Redesigning an antibody against a DUF2007 domain

The surface this antibody covers runs across the target's first strand, the edge of a helix and the loop at its C-terminus, where acidic side chains sit among small and hydrophobic ones. The target is a DUF2007 domain-containing protein from Alphaproteobacteria, possibly just one domain of it. Every structure and outcome here is a computational prediction, and nothing has been measured in an assay.

Target sequence: MIEIFATDNNVIISRISALFDGAEVPFVVLGNHASLLGGGIMGIGQRVMVEEEYIPHALRLIREIGLESDVDFAAGLE

Starting antibody Fv: VH: EVKLVESGGGLVKPGGSLKLSCTASGIDISKRTTSWVRQIPEKRLEWVASIRKTGFTYYPDSVKGRFTISRDNVRNILYLQMSSLRSEDTALYYCARDSRFDYWGQGTLVTVSS VL: DIVMTQAAFSNPVTLGTSASISCRSTKSSNPNSWGLFLYWYLQKPGQSPQLLIYQASNLASGVPDRFSSSGSGTDFTLRISRVEAEDVGVYYCAQVYLYRYTFGGGTKLEIK

Numbering is sequential along each chain. Antibody residues carry a VH or VL label, and unlabelled residues belong to the target. Each trial mutates the running best, initially the starting design, and is compared with it.

The first trial changes VH Phe56 to Gly and VL Tyr101 to Pro. The phenylalanine, in CDR-H2, rests against the target's Ala6 and Arg47, while the tyrosine, in CDR-L3, grazes Ala75. The variant scores far below the starting design, and the model cannot place it with confidence. Losing a packed ring and constraining a loop with proline could each be responsible.

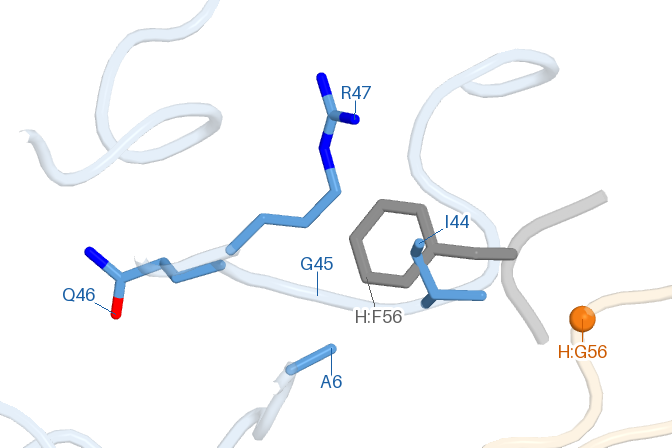
VH Phe56 to Gly near Ala6, Gln46 and Arg47, with the old side chain in gray, the new one in orange and target residues in blue. In every panel, a dashed line is a polar contact in that particular model; a bond that most other predictions lack is treated as absent in the text.

Trial 2 pairs VL Phe37 to Pro with VL Leu98 to Asn. The CDR-L1 ring lies against Ile55, Gly76 and Leu77, and the CDR-L3 leucine only brushes Met1 and Ile2. This design is more likely to bind, by the model, and becomes the running best. The proline just reaches Gly76, the asparagine packs against Ile2, and VL Tyr97 gains contact with Glu52, though VH Thr54 loses its hydrogen bonds to Asp72. The light-chain loops may settle better, but neither mutation can be credited alone.

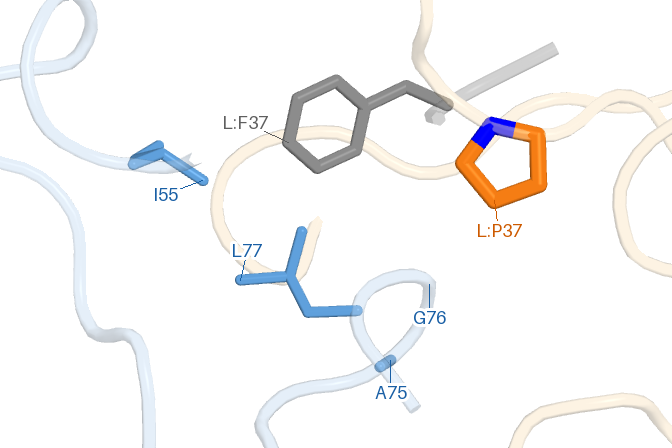
VL Phe37 to Pro, with Ile55, Gly76 and Leu77.

Trial 3 makes VH Lys53 to Tyr and VL Tyr97 to Phe. The lysine leans on Asp72, and the tyrosine covers Ile2 and Glu52, hydrogen bonding to the latter. The result falls far below the running best in score. Both replacements keep the packing, but the hydrogen bond goes, as does a positive charge beside Asp72. Either loss could matter on an acidic surface.

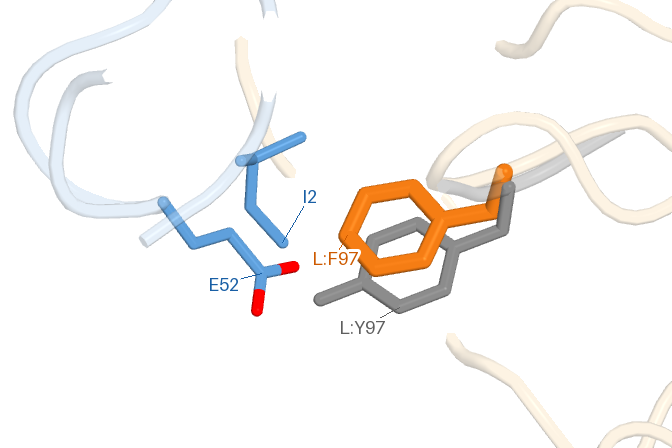
VL Tyr97 to Phe, between Ile2 and Glu52.

Trial 4 is a single mutation, VH Tyr58 to Leu, at a CDR-H2 residue that hydrogen bonds to Glu3. By the model, binding becomes much less likely. Leucine makes no lasting target contact, and VH Phe56 slips off Gln46, while new CDR-H2 contacts with Val71 and Asp72 fail to compensate. The position probably needs tyrosine's reach and hydroxyl.

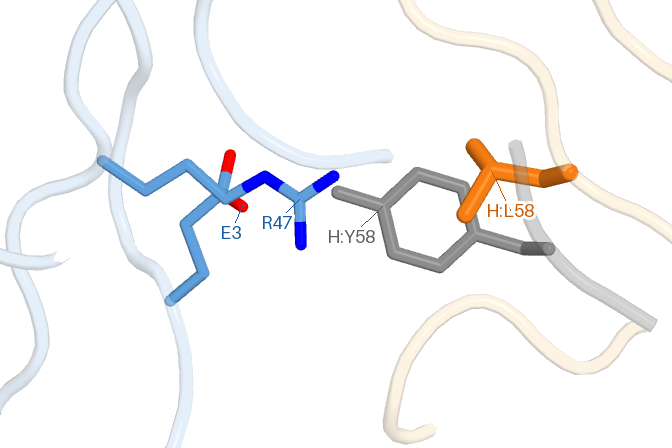
VH Tyr58 to Leu, with Glu3 and Arg47.

In trial 5, VL Gln55 to Met comes with VL Val96 to Ile. The CDR-L2 glutamine hydrogen bonds to the backbone and side chain of Glu78, and the valine sits against Ala75. The pair scores well below the running best. Both new residues touch Gly76, and isoleucine keeps Ala75, but methionine cannot replace the hydrogen bonds. That loss, or crowding by the larger isoleucine, may explain the large drop.

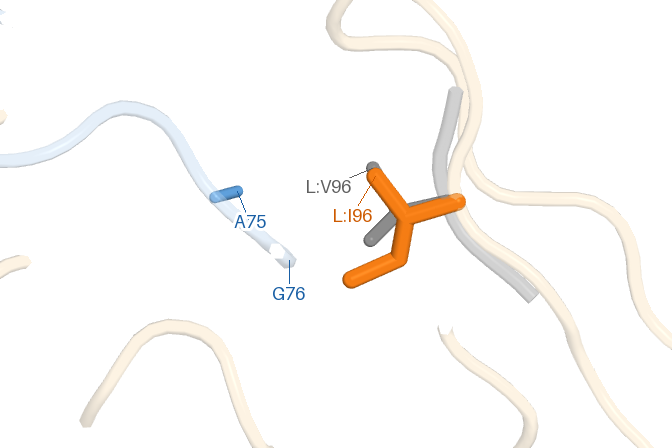
VL Val96 to Ile, beside Ala75 and Gly76.

Trial 6 combines VH Tyr58 to Asp, at the partner of Glu3, with VL Ser33 to Asn, at a position with no steady contact. The model finds this variant far less likely to bind. The pose shifts, leaving the aspartate grazing Arg47 and the asparagine grazing Pro56. VH Arg52 loses its salt bridge to Asp72 and ends up near the like-charged Arg47. As with leucine, losing the tyrosine's bond to Glu3 is a plausible cause.

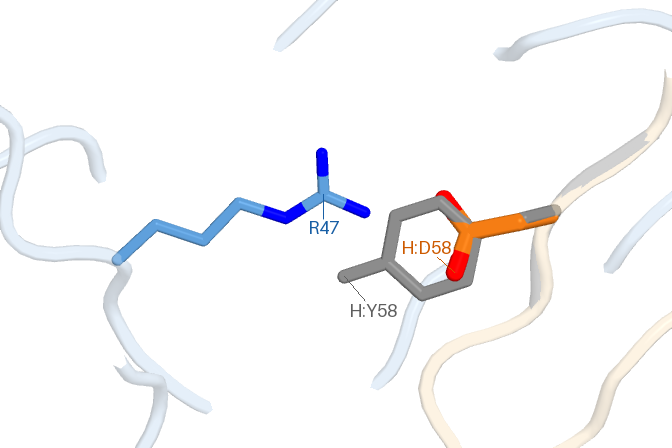
VH Tyr58 to Asp near Arg47, with the old binder laid onto the new pose.

Trial 7 introduces VL Asn30 to Tyr and VL Val96 to Ala. The asparagine has no regular partner in the running best, and the valine packs on Ala75. The score lands far below, with no reliable pose. Alanine may leave a gap, or tyrosine may disturb CDR-L1.

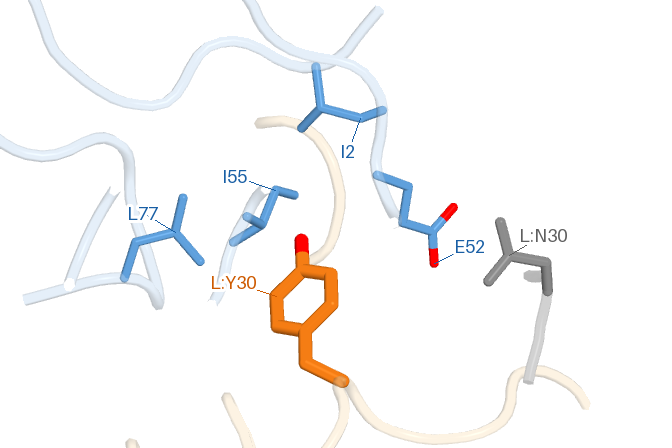
VL Asn30 to Tyr near Ile2, Glu52, Ile55 and Leu77, with the variant laid onto the earlier pose.

Trial 8 tests VH Arg52 to Tyr with VL Pro37 to Gln. The arginine forms salt bridges with Glu3 and Asp72 and hydrogen bonds to the backbone of Asp72 and Phe73, while the proline skims Gly76. This variant is much less likely to bind, by the model, and its placement is uncertain. Tyrosine cannot bridge two carboxylates as arginine does, which is the likelier explanation, although the glutamine may contribute.

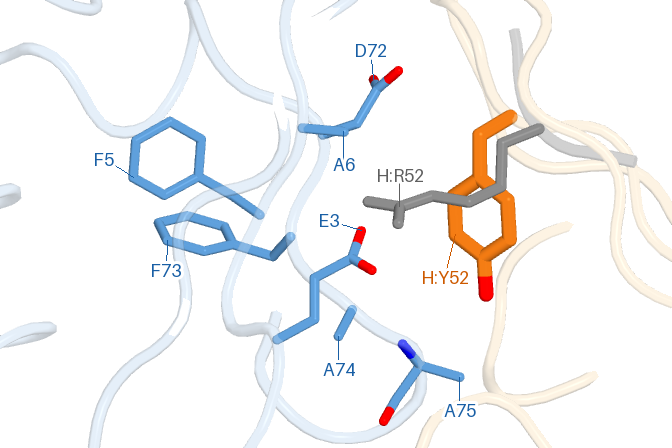
VH Arg52 to Tyr, with Glu3, Asp72 and Phe73.

Trial 9 changes VL Ser33 to Lys, where there is no steady contact, and VL Gln55 to Tyr, at the partner of Glu78. It scores below the running best. Lysine finds no partner either. Tyrosine packs against Gly76 and Glu78 and keeps a hydrogen bond to the glutamate's side chain, but not its backbone. VH Asp98 also comes close to Glu78, so charge repulsion may add to the cost.

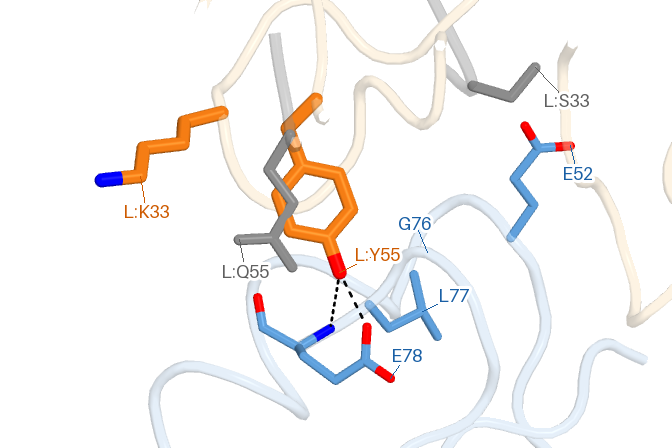
VL Gln55 to Tyr and VL Ser33 to Lys, with Glu52, Gly76 and Glu78.

Trial 10 makes VL Pro37 to Leu and VL Tyr101 to Ser, at residues lightly touching Gly76 and Ala75, respectively. Predicted binding is far less likely, and no dependable pose emerges. Such faint contacts hardly explain this, so one or both residues may help shape the loops.

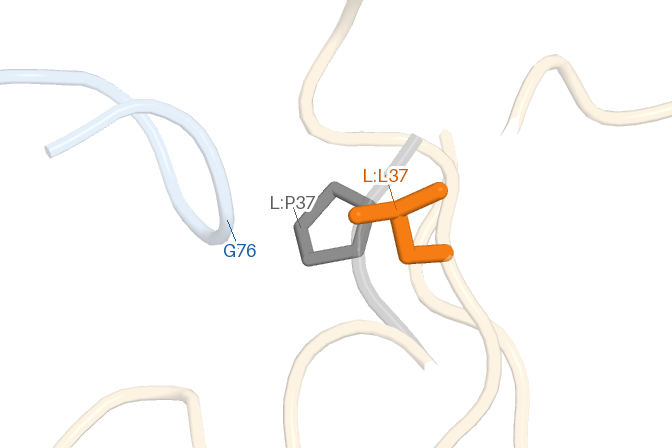
VL Pro37 to Leu, next to Gly76.

Trial 11 mutates VL Ser29 to Phe and VL Gly35 to Ile, both in CDR-L1 and neither in steady contact with the target. The design scores above the running best and replaces it. Neither new side chain holds a contact in this prediction, so contacts do not explain the gain. The loop may simply be better supported.

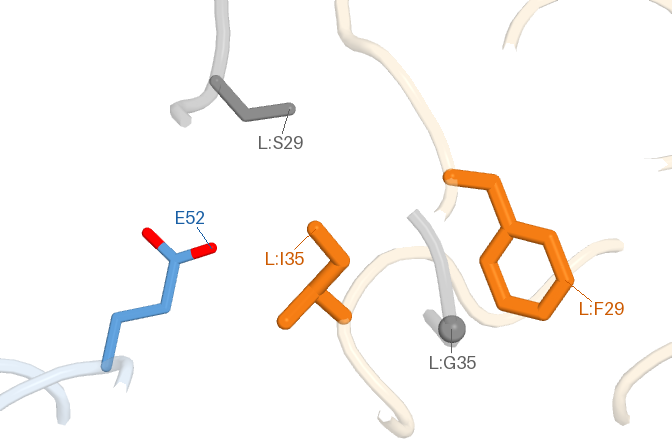
VL Gly35 to Ile and VL Ser29 to Phe, with Glu52 and the old binder laid onto the new pose.

Trial 12 changes only VL Tyr99 to Asn, where the CDR-L3 ring lies on Ala74 and Ala75. By the model, the variant is more likely to bind, and it is carried forward. Asparagine still packs on Ala74 and adds hydrogen bonds to Glu3 and the backbone of Ala75. VH Thr54 regains its bonds to Asp72, while VL Trp34 leaves Ile55 and VL Pro37 eases off Gly76. A compact amide seems to suit this spot because it can link the target's strand and tail.

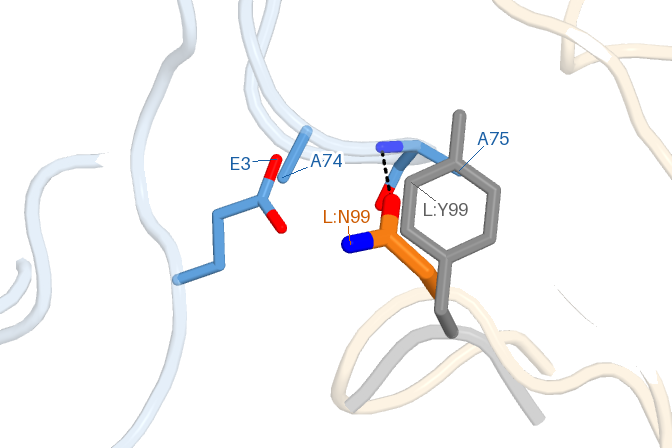
VL Tyr99 to Asn, among Glu3, Ala74 and Ala75.

Trial 13 pairs VH Gly55 to Leu with VL Asn32 to Lys, neither of which has a stable target partner. It scores about level with the running best, which stays. The replacements also make no steady contact, probably explaining the tolerance.

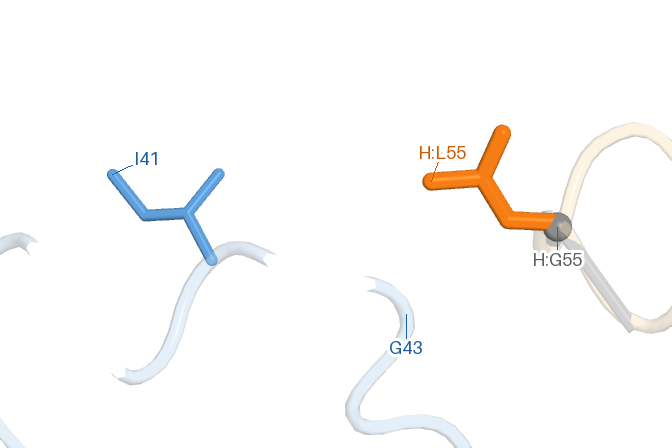
VH Gly55 to Leu, with Ile41 and Gly43.

Trial 14 is VL Trp34 to Gly, removing a ring that rests on Arg63. The predicted chance of binding is little changed, and the mutation is not kept. Glycine makes no contact, while VL Gln55 picks up a backbone hydrogen bond to Glu78. The ring appears dispensable.

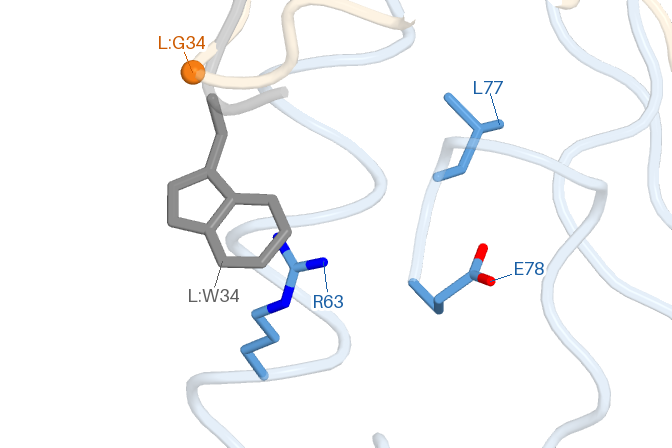
VL Trp34 to Gly, with Arg63, Leu77 and Glu78.

Trial 15 combines VL Trp34 to Gly, again at Arg63, with VH Phe56 to Asp, whose ring now covers Ala6, Gly45, Gln46 and Arg47. The combination scores far below the running best. The glycine brushes Pro56, and the aspartate trades all that packing for a hydrogen bond to the target's Asn32. Bonds from VH Thr54 to Asp72 and from VL Asn98 to Glu3 disappear too. Since the glycine alone is neutral, the aspartate is the likely cause.

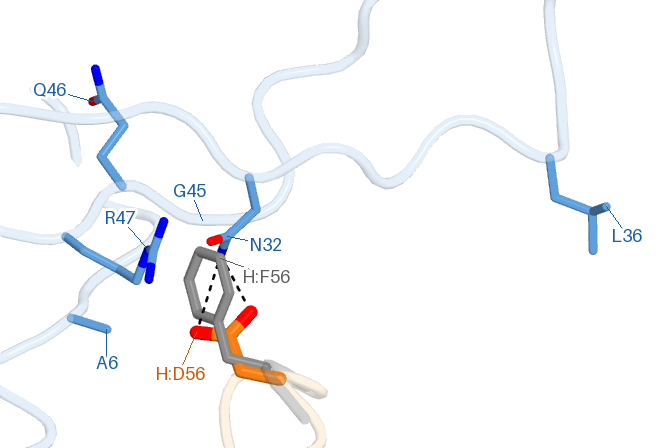
VH Phe56 to Asp, with the target's Ala6, Asn32, Gly45, Gln46 and Arg47.

Trial 16 tries VL Trp34 to Glu at the same contact with Arg63. The model rates it about as likely to bind as the running best, which is retained. Glutamate forms a salt bridge with Arg63, and VL Gln55 again gains the backbone bond to Glu78. With ring, acid and glycine scoring alike, this edge of the interface seems to contribute little.

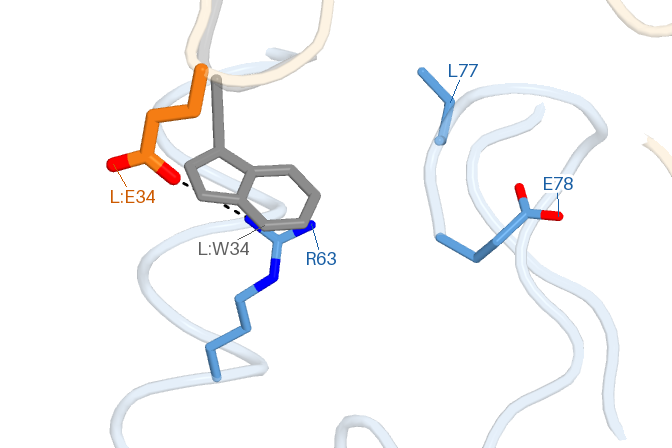
VL Trp34 to Glu, with Arg63, Leu77 and Glu78.

Trial 17 makes VH Thr54 to Arg and VL Pro37 to Leu. The threonine packs on Ala6 and Asp72 and bonds to Asp72 through both backbone and side chain, while the proline is only just in reach of Gly76. The variant is far less likely to bind, by the model. Arginine stays on Asp72 but loses the side-chain bond and Ala6, leucine packs on Gly76, and VH Phe56 loses Gln46. Arginine may be too long here, though the leucine could also be at fault.

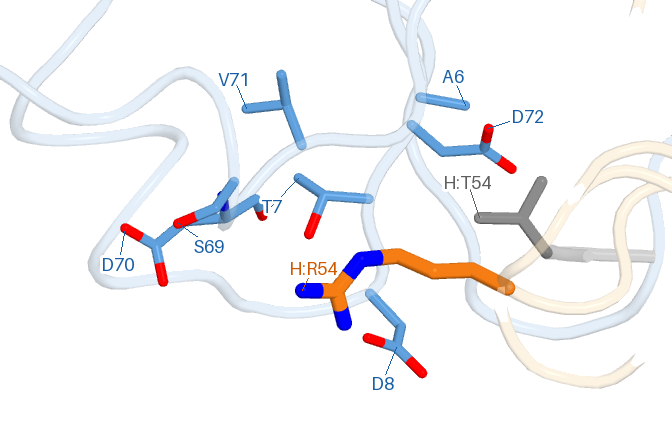
VH Thr54 to Arg, with Ala6, Val71 and Asp72.

Trial 18 reverses a charge in CDR-H1, VH Arg32 to Asp, at a residue with no steady target contact. The score is about the same, so the running best stands. The aspartate also stays clear of the target. VH Arg52 loses its salt bridge to Glu3 and its bond to the Asp72 backbone, perhaps offset by its new packing on Ala74 and that of VH Tyr58 on Glu3.

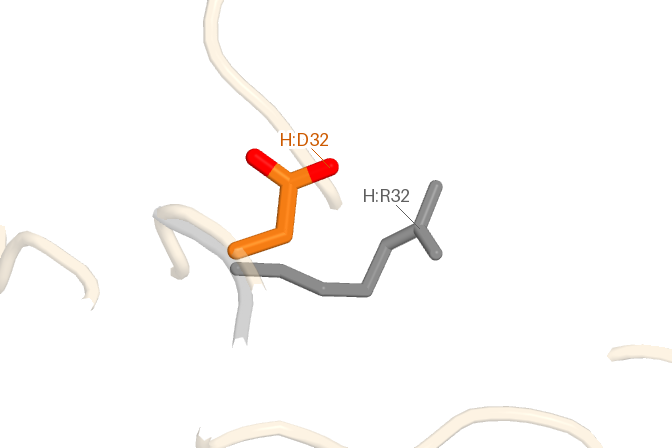
VH Arg32 to Asp, with no target residue close enough to draw.

The best design overall comes from trial 12. It carries five VL mutations: Ser29 to Phe, Gly35 to Ile, Phe37 to Pro, Leu98 to Asn and Tyr99 to Asn. It scores far above the start and has a confidently predicted interface, in which VL Ile35 packs on Leu77 and VL Asn98 bonds to the backbone of Glu3.

Final antibody Fv: VH: EVKLVESGGGLVKPGGSLKLSCTASGIDISKRTTSWVRQIPEKRLEWVASIRKTGFTYYPDSVKGRFTISRDNVRNILYLQMSSLRSEDTALYYCARDSRFDYWGQGTLVTVSS VL: DIVMTQAAFSNPVTLGTSASISCRSTKSFNPNSWILPLYWYLQKPGQSPQLLIYQASNLASGVPDRFSSSGSGTDFTLRISRVEAEDVGVYYCAQVYNNRYTFGGGTKLEIK

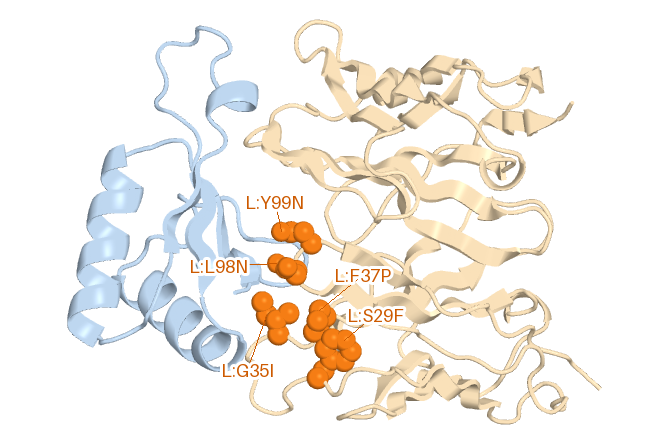
The final complex, with the target in pale blue, the binder in pale orange and side chains that differ from the start as orange spheres.

The predictions favor a binder that meets the target's acidic residues with well-placed hydrogen-bond donors. VH Arg52 bridges Glu3 and Asp72, the short hydroxyl side chain of VH Thr54 holds Asp72, and VH Tyr58 and a small amide at VL position 99 engage Glu3. VL Tyr97 and VL Lys27 meet Glu52, and VH Ser99 and VL Gln55 serve Glu78. For packing, the model prefers an aromatic ring at VH position 56 over Ala6 and Gly45 through Arg47, and valine at VL position 96 against Ala75.

The evidence is cleanest for VH positions 56 and 58 and VL position 99, since most other preferences rest on paired mutations. The predictions argue against trading these polar contacts for hydrophobic bulk, shrinking VH Phe56 or making it acidic, and, more tentatively, replacing VL Pro37 or VL Tyr101. VL position 34 and VH position 32 tolerate the changes tried but offer no predicted gain.